A phenylalanine on a helix of the general stress protein from Oxalobacteraceae marks the site covered by this 79-residue minibinder. With a neighboring leucine it forms a hydrophobic patch, bordered by strands and charged loops.

Target sequence: MQDWTTFYEKISAIKFAMLVTHDADGLMEARPFTTQAAGRDGAVWFFTATDSEAVADIRQNPTVLLCYADSSEHRFISSSGTASLVQDRALMEELWKPAFKLFFPQGLDDPALTLLRVDILKADIWDSGKSKMEQMLTMAKAAVGIDIDKDDLGKHSVLKK

Starting binder sequence: QSDEEMLEEVLEMQFLDYILKRKPSVRKRVMKFIKKFIKRVNKKKKKNLSKKEKKLKKKAKILAKKLAKKFGLPLDIDV

Structure prediction before any mutation:
Amino acid sequence: MQDWTTFYEKISAIKFAMLVTHDADGLMEARPFTTQAAGRDGAVWFFTATDSEAVADIRQNPTVLLCYADSSEHRFISSSGTASLVQDRALMEELWKPAFKLFFPQGLDDPALTLLRVDILKADIWDSGKSKMEQMLTMAKAAVGIDIDKDDLGKHSVLKK
Amino acid sequence: QSDEEMLEEVLEMQFLDYILKRKPSVRKRVMKFIKKFIKRVNKKKKKNLSKKEKKLKKKAKILAKKLAKKFGLPLDIDV
């Protein structure tokens, strides 16, 4: 059963998203972002730089898409939502990892450091719903020409707030 | 947090090449950190290295060579 708890668990397990934004010309731009928290306060959280292109895009148009993919589990997630910049010292301290100092040399006091909060409004989940063993069996059946059920190819679920 | 934990976090960052391409100052700091880790581990006797340290040393050497080649950074350590 797909629900918002399951959605947050899956994107947390995948960890890396392509964050899609709209640039000043209305074209879409995408780049990798690392998920720092999923479901905390009902949102998805990232660290980023206030002077990044992504933040400039979000300031003009806060509508974003987060795409997660785990090919080994045959799991793909497309989620749309609204991004905002958050300066919350307590939450930054909670989510901070020492390696981030390589990107933000002044640490939590770095003026470029910001949290990006994404409130997800709709998520599309493509998931096999099957164990790795079951997926291998389905692929073996297809390879030798045995008919397979369309549900054996995976399931598409939609969550909407 | 230990240098091993920091190195694990750096190695875990997928798409690190993309980030480093866009931010030269970050690329320099990451390379400096990797070099310091390799030098520290190279000074230890092999028998005093943990299984984790041996594994991380191999991964760190691979990453340092990759970054040196890709970004034209000096590789002034024995890797």
């Amino acid at each position: 059963m797909q629900d918002w708890t399951t959605f947050y668990e899956k994107i947390s397990a995948i960890k890396f998203a392509m964050l899609v934004t709209h640039d000043a010309d209305g074209l879409m731009e995408a780049r990798p972002f690392t998920t720092q928290a999923a479901g905390r306060d009902g949102a998805v959280w990232f660290f980023t730089a206030t002077d990044s292109e992504a933040v400039a895009d979000i300031r003009q148009n806060p509508t974003v898409l987060l795409c997660y993919a785990d090919s080994s589990e045959h799991r793909f997630i497309s989620s749309s939502g609204t991004a905002s910049l958050v300066q919350d010292r307590a939450l930054m301290e909670e989510l901070w990892k020492p390696a981030f100092k390589l990107f933000f040399p002044q640490g939590l006091d770095d003026p470029a450091l910001t949290l990006l909060r994404v409130d997800i409004l709709k998520a599309d989940i493509w998931d096999s719903g099957k164990s790795k063993m079951e997926q291998m069996l389905t692929m073996a059946k297809a390879a030798v020409g045995i008919d397979i059920d369309k549900d054996d190819l995976g399931k598409h679920s939609v969550l909407k707030k | 947090q230990s240098d091993e934990e920091m190195l694990e976090e750096v190695l875990e960052m997928q798409f690190l090449d993309y980030i480093l391409k866009r931010k030269p100052s970050v690329r320099k700091r990451v390379m400096k950190f990797i070099k310091k880790f390799i030098k520290r581990v190279n000074k230890k006797k092999k028998k005093n290295l943990s299984k984790k340290e041996k594994k991380l040393k191999k991964k760190a050497k691979i990453l340092a060579k990759k970054l040196a080649k890709k970004f034209g950074l000096p590789l002034d350590i024995d890797v």

All structures here are predictions, and every effect on binding is judged by scoring those models, with nothing measured.

At the start, that phenylalanine, target F103, is surrounded by binder M13, L16, I19 and V26, while target L102 meets binder R29, V30 and F33. The binder's first helix lies along target K97 to A99, and its second crosses target P32. Each variant is built on and compared with the reference, the best design so far.

M13->N/Q14->P alters the loop between those two helices, where M13 rests on target F100 and F103, and Q14 on target F16. The calculation rates it about level with the reference, which stays. Both new residues touch target F16, and binder M6 settles on target A99, perhaps offsetting the lost methionine packing.

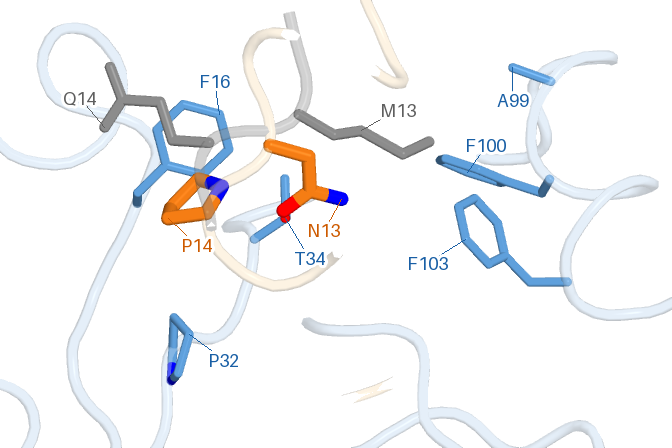
M13->N/Q14->P near target F16, F100 and F103, with old side chains gray, new ones orange and target residues blue. Dashes in these pictures mark polar contacts in a single prediction; the description keeps to bonds found in a majority of the models.

M6->L/F15->I/V26->Y changes three helices: M6 grazes target P98 and A99, F15 lies on target P32, and V26 on target F103. The variant is inferior by the score. It has no reliable pose, so crowding of F103 by the larger tyrosine is only a guess.

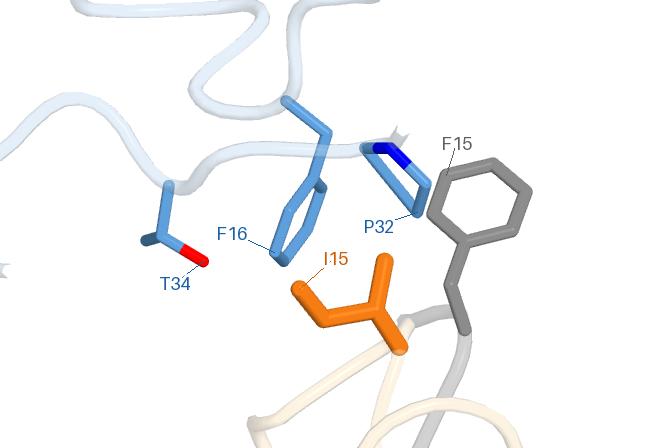
F15->I beside target F16, P32 and T34.

M6->F/R29->E enlarges the same lightly engaged methionine and reverses the charge of R29, which hydrogen-bonds to the backbone of target L102 and leans on P105. The calculation strongly disfavors it and cannot place the binder with confidence. Glutamate cannot donate that hydrogen bond, a plausible cost, though the added ring may contribute.

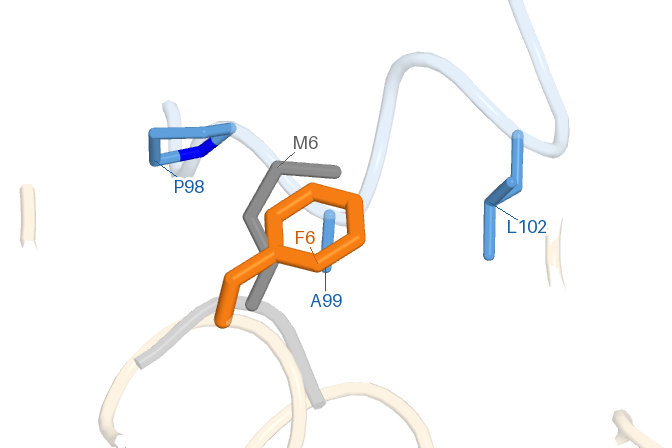
M6->F beside target P98, A99 and L102.

E9->Q/Q14->E moves a negative charge from the first helix to the loop. E9 touches target K97 and A99 and bonds to the A99 backbone, while Q14 touches target F16. By the model, this variant is more likely to bind, and it becomes the reference. Q9 keeps the same partners, and its amide, both donor and acceptor, may suit a backbone better. The pose also shifts: binder E12 reaches target T34 and K97, while position 14 leaves target F16 and binder L16 leaves target F103. Neither mutation can be credited alone.

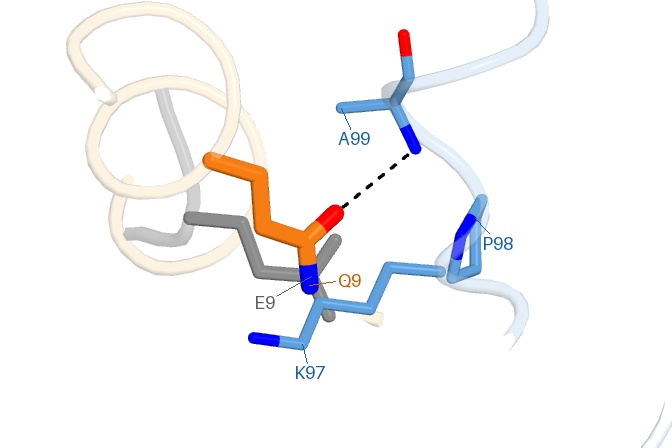
E9->Q beside target K97, P98 and A99.

In E12->P/F15->W/R29->Y, the mutations replace E12, now salt-bridged to target K97, F15, now without a steady partner, and R29, still bonded to target L102. The result is far inferior by the score. No dependable pose emerges; proline may distort the first helix, and tyrosine may be unable to copy arginine's bond.

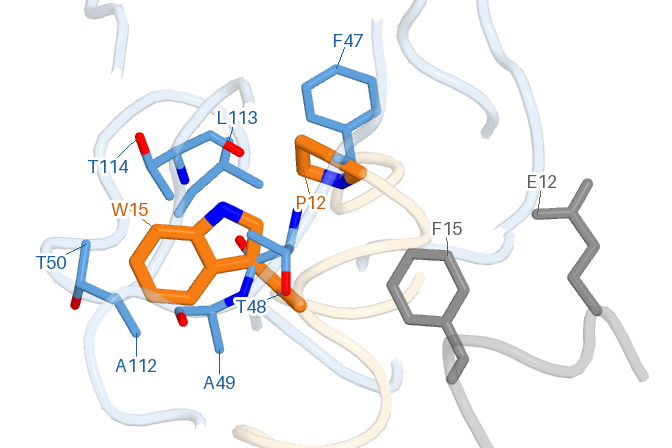
E12->P/F15->W laid onto the reference pose, near target F47, T48 and A49.

M6->Y/E12->L/R22->L replaces the methionine on target P98 and A99 and the residues paired with target K97 and D51. Binding is much less likely, by the model, and the placement is uncertain. Leucine can form neither salt bridge, which may account for part of the drop.

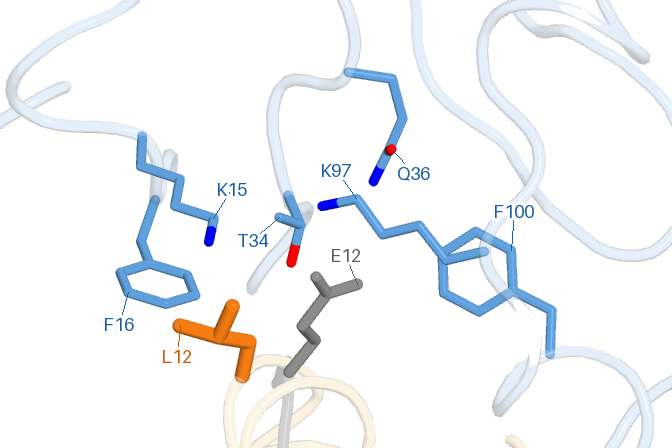
E12->L laid onto the reference pose, near target K15, T34 and K97.

V10->F/Y18->I adds a ring where V10 brushes target A99, L102 and F103, and removes one where Y18 rests on target A49. This pair is heavily disfavored by the calculation. Without a trustworthy pose, excess bulk at position 10 cannot be told apart from lost packing at 18.

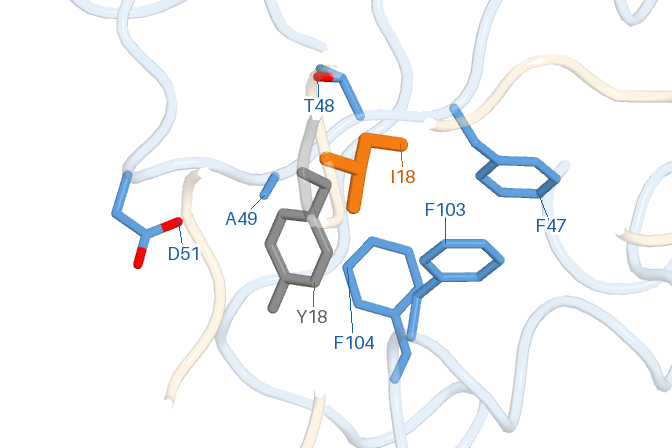
Y18->I near target F47, A49 and D51.

F15->L/R22->E acts on the second helix, where F15 has no lasting contact and R22 pairs with target D51. It is inferior by the score. In a shifted pose, L15 lies on target P32, F33 and T34, but E22 finds no partner and binder E12 loses target K97. Although binder K23 takes over target D51, adding an acid near that acidic residue is probably unhelpful.

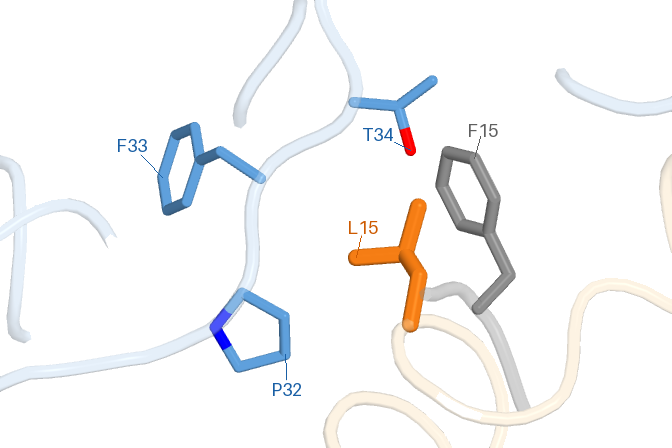
F15->L at target P32, F33 and T34, with the old binder laid onto the new pose.

E12->D/R22->Y/F33->Y shortens the partner of target K97, replaces the partner of target D51, and adds a hydroxyl to the ring on target L102. The model finds binding far less likely. The binder moves, and Y33 stays on L102, but D12 and Y22 hold nothing steadily, suggesting that the lost salt bridges matter.

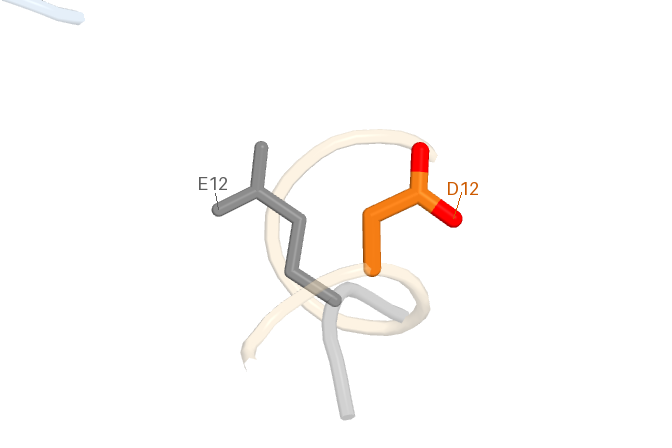
E12->D, with the old binder laid onto the new pose and no target residue close enough to draw.

Q9->N/R29->S shortens two side chains that hydrogen-bond to the target backbone, at A99 and L102 respectively. The calculation disfavors this by a wide margin and yields no firm pose. Both replacements can still form hydrogen bonds, so insufficient reach is a reasonable suspicion.

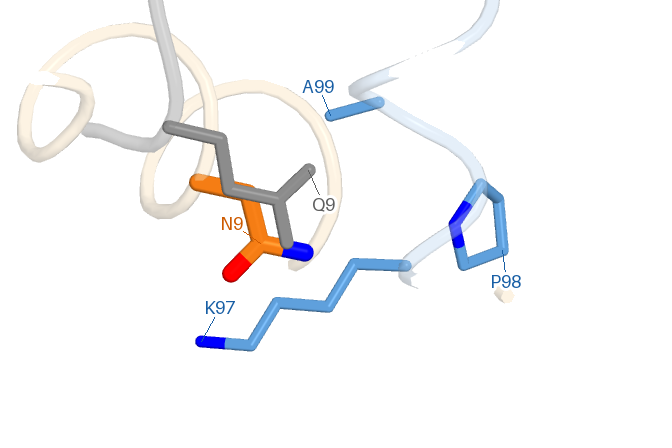
Q9->N beside target K97, P98 and A99.

E14->P/R22->S/V30->A stiffens the loop at a position with no steady partner, and trims R22, paired with target D51, and V30, now on target F103. The score is essentially unchanged, and the reference stays. The pose adjusts, with P14 on target F16 and binder M6, V10 and A30 on target L102. This packing may compensate for the lost salt bridges to target D51 and K97, which are evidently not indispensable.

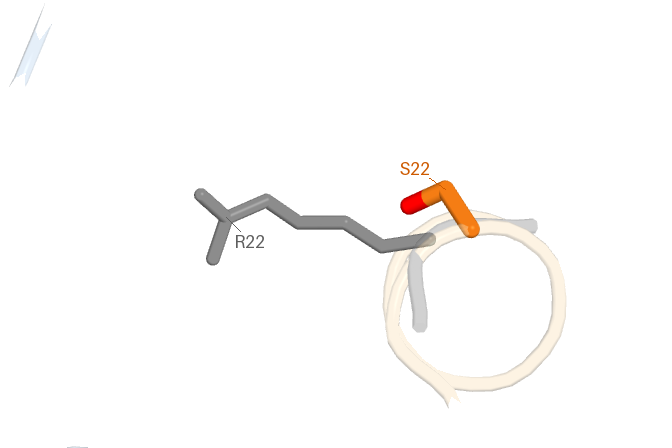
R22->S, with the old binder laid onto the new pose and no target residue within drawing range.

S2->E/F15->E/K57->L changes residues in the first, second and fourth helices, none in steady contact with the target. The calculation favors it, and all three mutations pass into the reference. E15 lies on target P32 and hydrogen-bonds to T34, E2 skims target P98, and L57 stays unengaged. As the pose shifts, binder E12 gives up target T34 and K97, while binder E14 and L16 meet target F16 and F103. A polar partner for the strand's threonine is the likeliest benefit, though it is not isolated.

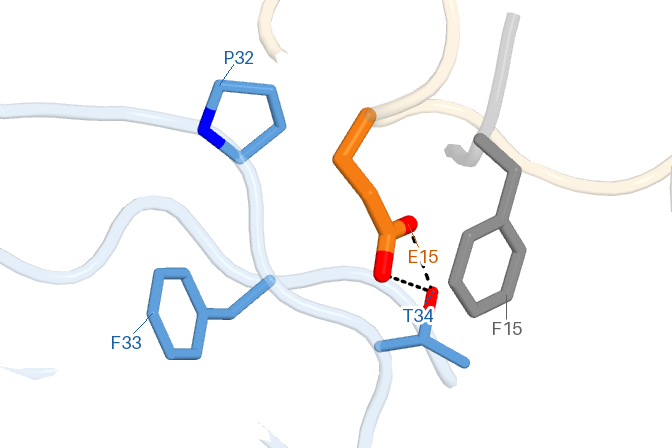
F15->E at target P32, F33 and T34, with the old binder laid onto the new pose.

E2->K/E5->R/E15->Q removes three acids: E2 and E5, which touch target P98 lightly and steadily respectively, and E15, bonded to target T34. By the score, it is greatly inferior. K2 and R5 have no stable contacts, and Q15 only brushes target P32. The missing bond and added positive charge near target K97 could both be responsible.

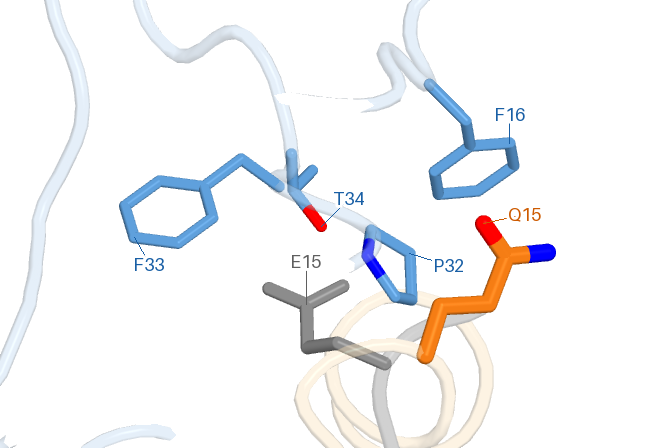
E15->Q near target F16, P32 and T34.

E14->A/K23->Q changes two loop residues, one resting on target F16 and the other salt-bridged to target D51. This variant is much less likely to bind, by the model. A14 moves to target F33 and T34, Q23 hardly reaches D51, binder E15 and Y18 leave target P32, and binder R22 loses its current partner, target E53. The two loops may help hold the intervening helix in register.

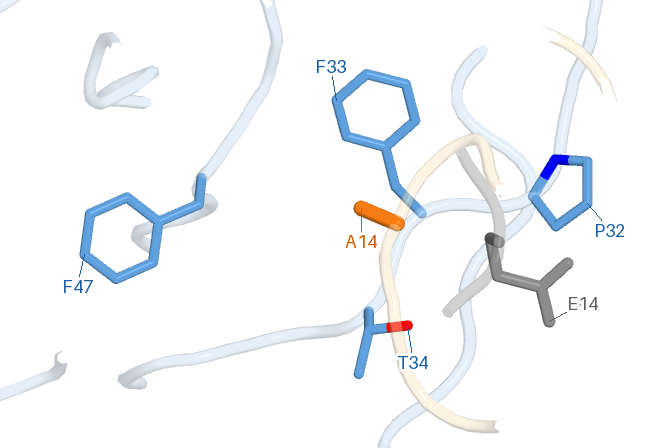
E14->A near target F33 and T34, with the old binder laid onto the new pose.

E14->P/E15->T/V26->L alters the contacts with target F16, with P32 and T34, and with F103, in that order. It is strongly disfavored by the calculation. All three positions keep their packing partners, but T15 makes no hydrogen bond to target T34. Threonine may be too short, though so modest a contact change does not fully explain the drop.

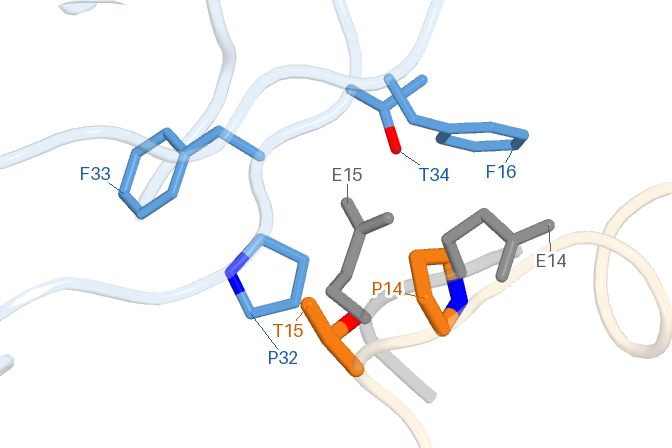
E14->P/E15->T near target F16, P32 and T34.

V10->F/E15->I/Y18->Q replaces a valine grazing target A99 and L102, the glutamate bonded to target T34, and a tyrosine now on target R31 and P32. The outcome is far inferior by the score. F10 reaches target L102 and F103, I15 turns to target F16 and F103, and Q18 bonds to the P32 backbone. However, the T34 bond is gone and binder Q9 loses its packing on target K97 and A99, so the new contacts seem to displace more useful ones.

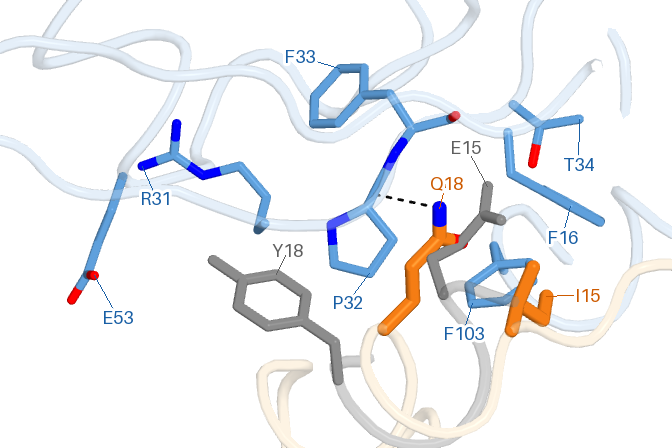
E15->I/Y18->Q among target F16, R31, P32 and F103.

E15->N/Y18->N puts short amides in place of the two residues covering target R31, P32 and T34. The model makes binding less likely. N15 bonds to the backbone at target P32 and F47, but N18 makes only glancing contacts, and the salt bridges to target D51 and E53 disappear. The new bonds apparently do not repay those losses.

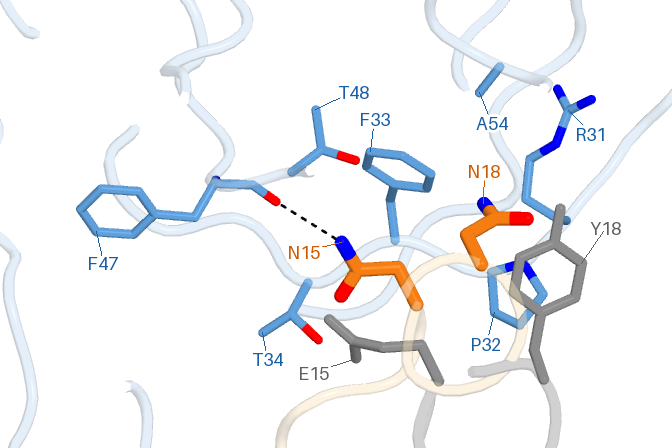
E15->N/Y18->N near target R31, P32, T34 and F47.

E5->F/Q9->V/F33->Y changes E5 on target P98, Q9 on target K97 and A99, and binder F33 on target L102. The calculation disfavors it sharply, leaving the pose unresolved. Valine lacks a side chain that can bond to the A99 backbone and suits helices poorly, but the other mutations may share the blame.

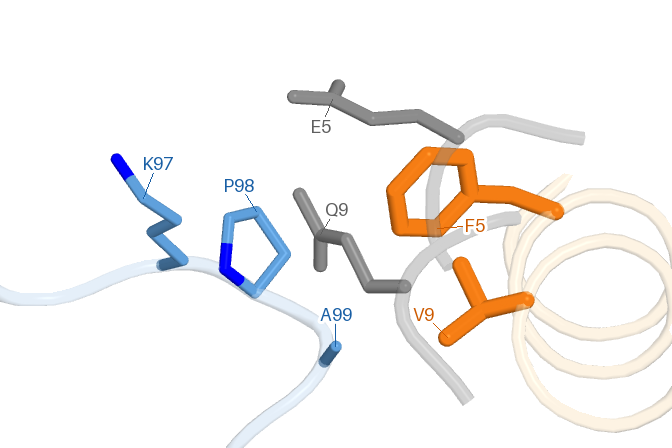
E5->F/Q9->V beside target K97, P98 and A99.

M13->N/S25->A/N42->E replaces the loop methionine on target F103 and two third-helix residues with no steady target contact. It is superior by the score and becomes the reference. N13 only skims target F16, T34 and F103, yet binder E15 gains a bond to the T34 backbone and binder E2 settles on target P98. Asparagine may ease the turn, and alanine and glutamate may stabilize the helix. M13->N brought no gain earlier alongside Q14->P, so its own share is uncertain.

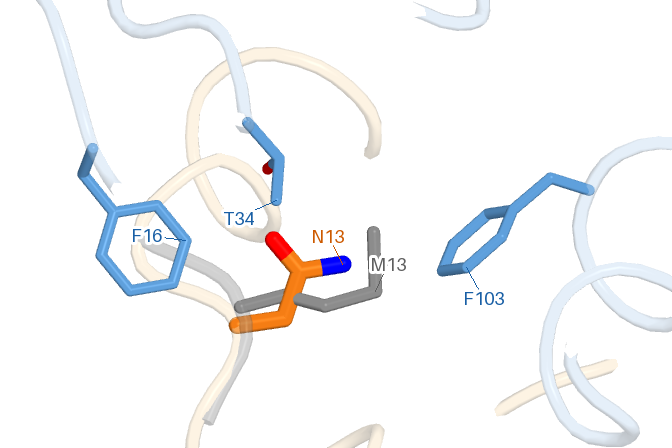
M13->N near target F16, T34 and F103.

This reference is the best design overall, far superior to the start by the score and with a confidently predicted interface. It carries S2->E/E9->Q/M13->N/Q14->E/F15->E/S25->A/N42->E/K57->L.

Final binder sequence: QEDEEMLEQVLENEELDYILKRKPAVRKRVMKFIKKFIKRVEKKKKKNLSKKEKKLLKKAKILAKKLAKKFGLPLDIDV

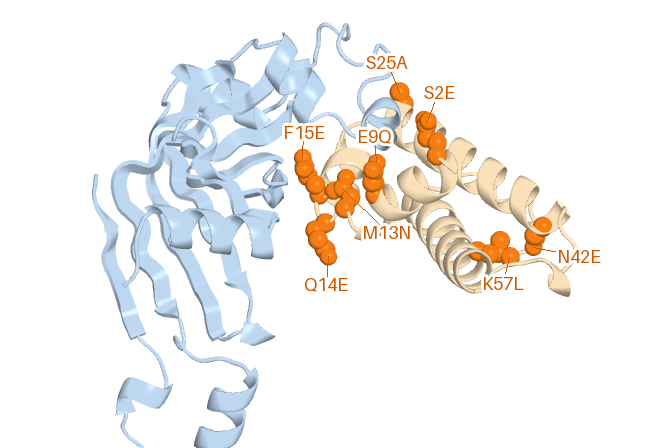
The final complex, with the target pale blue, the binder pale orange and side chains that differ from the start as orange spheres.

For this target, the predictions favor a hydrophobic center held in place by long polar side chains. Binder L16, I19 and V26 cover target F103, and binder M6, V30 and F33 cover target L102. Around them, glutamine at binder position 9 and arginine at 29 bond to the target backbone at A99 and L102, while glutamate at 15 bonds to both the side chain and backbone of target T34. An aromatic residue at 18 lies over target R31 and P32, and glutamates at 2 and 5 rest on target P98. At the rim, binder E14 touches target F16, and binder E12 and K23 pair with target K15 and D51, although the salt bridges vary with the pose.

The predictions disfavor variants that shorten the side chains at 9, 15 or 29 or strip their hydrogen bonds, add aromatic bulk at 6, 10 or 26, or make the start of the first helix positive. Because the mutations come in groups, these are patterns across variants, and no single position is tested alone. Taken together, they favor keeping the central packing and giving the target's exposed polar groups partners long enough to reach them.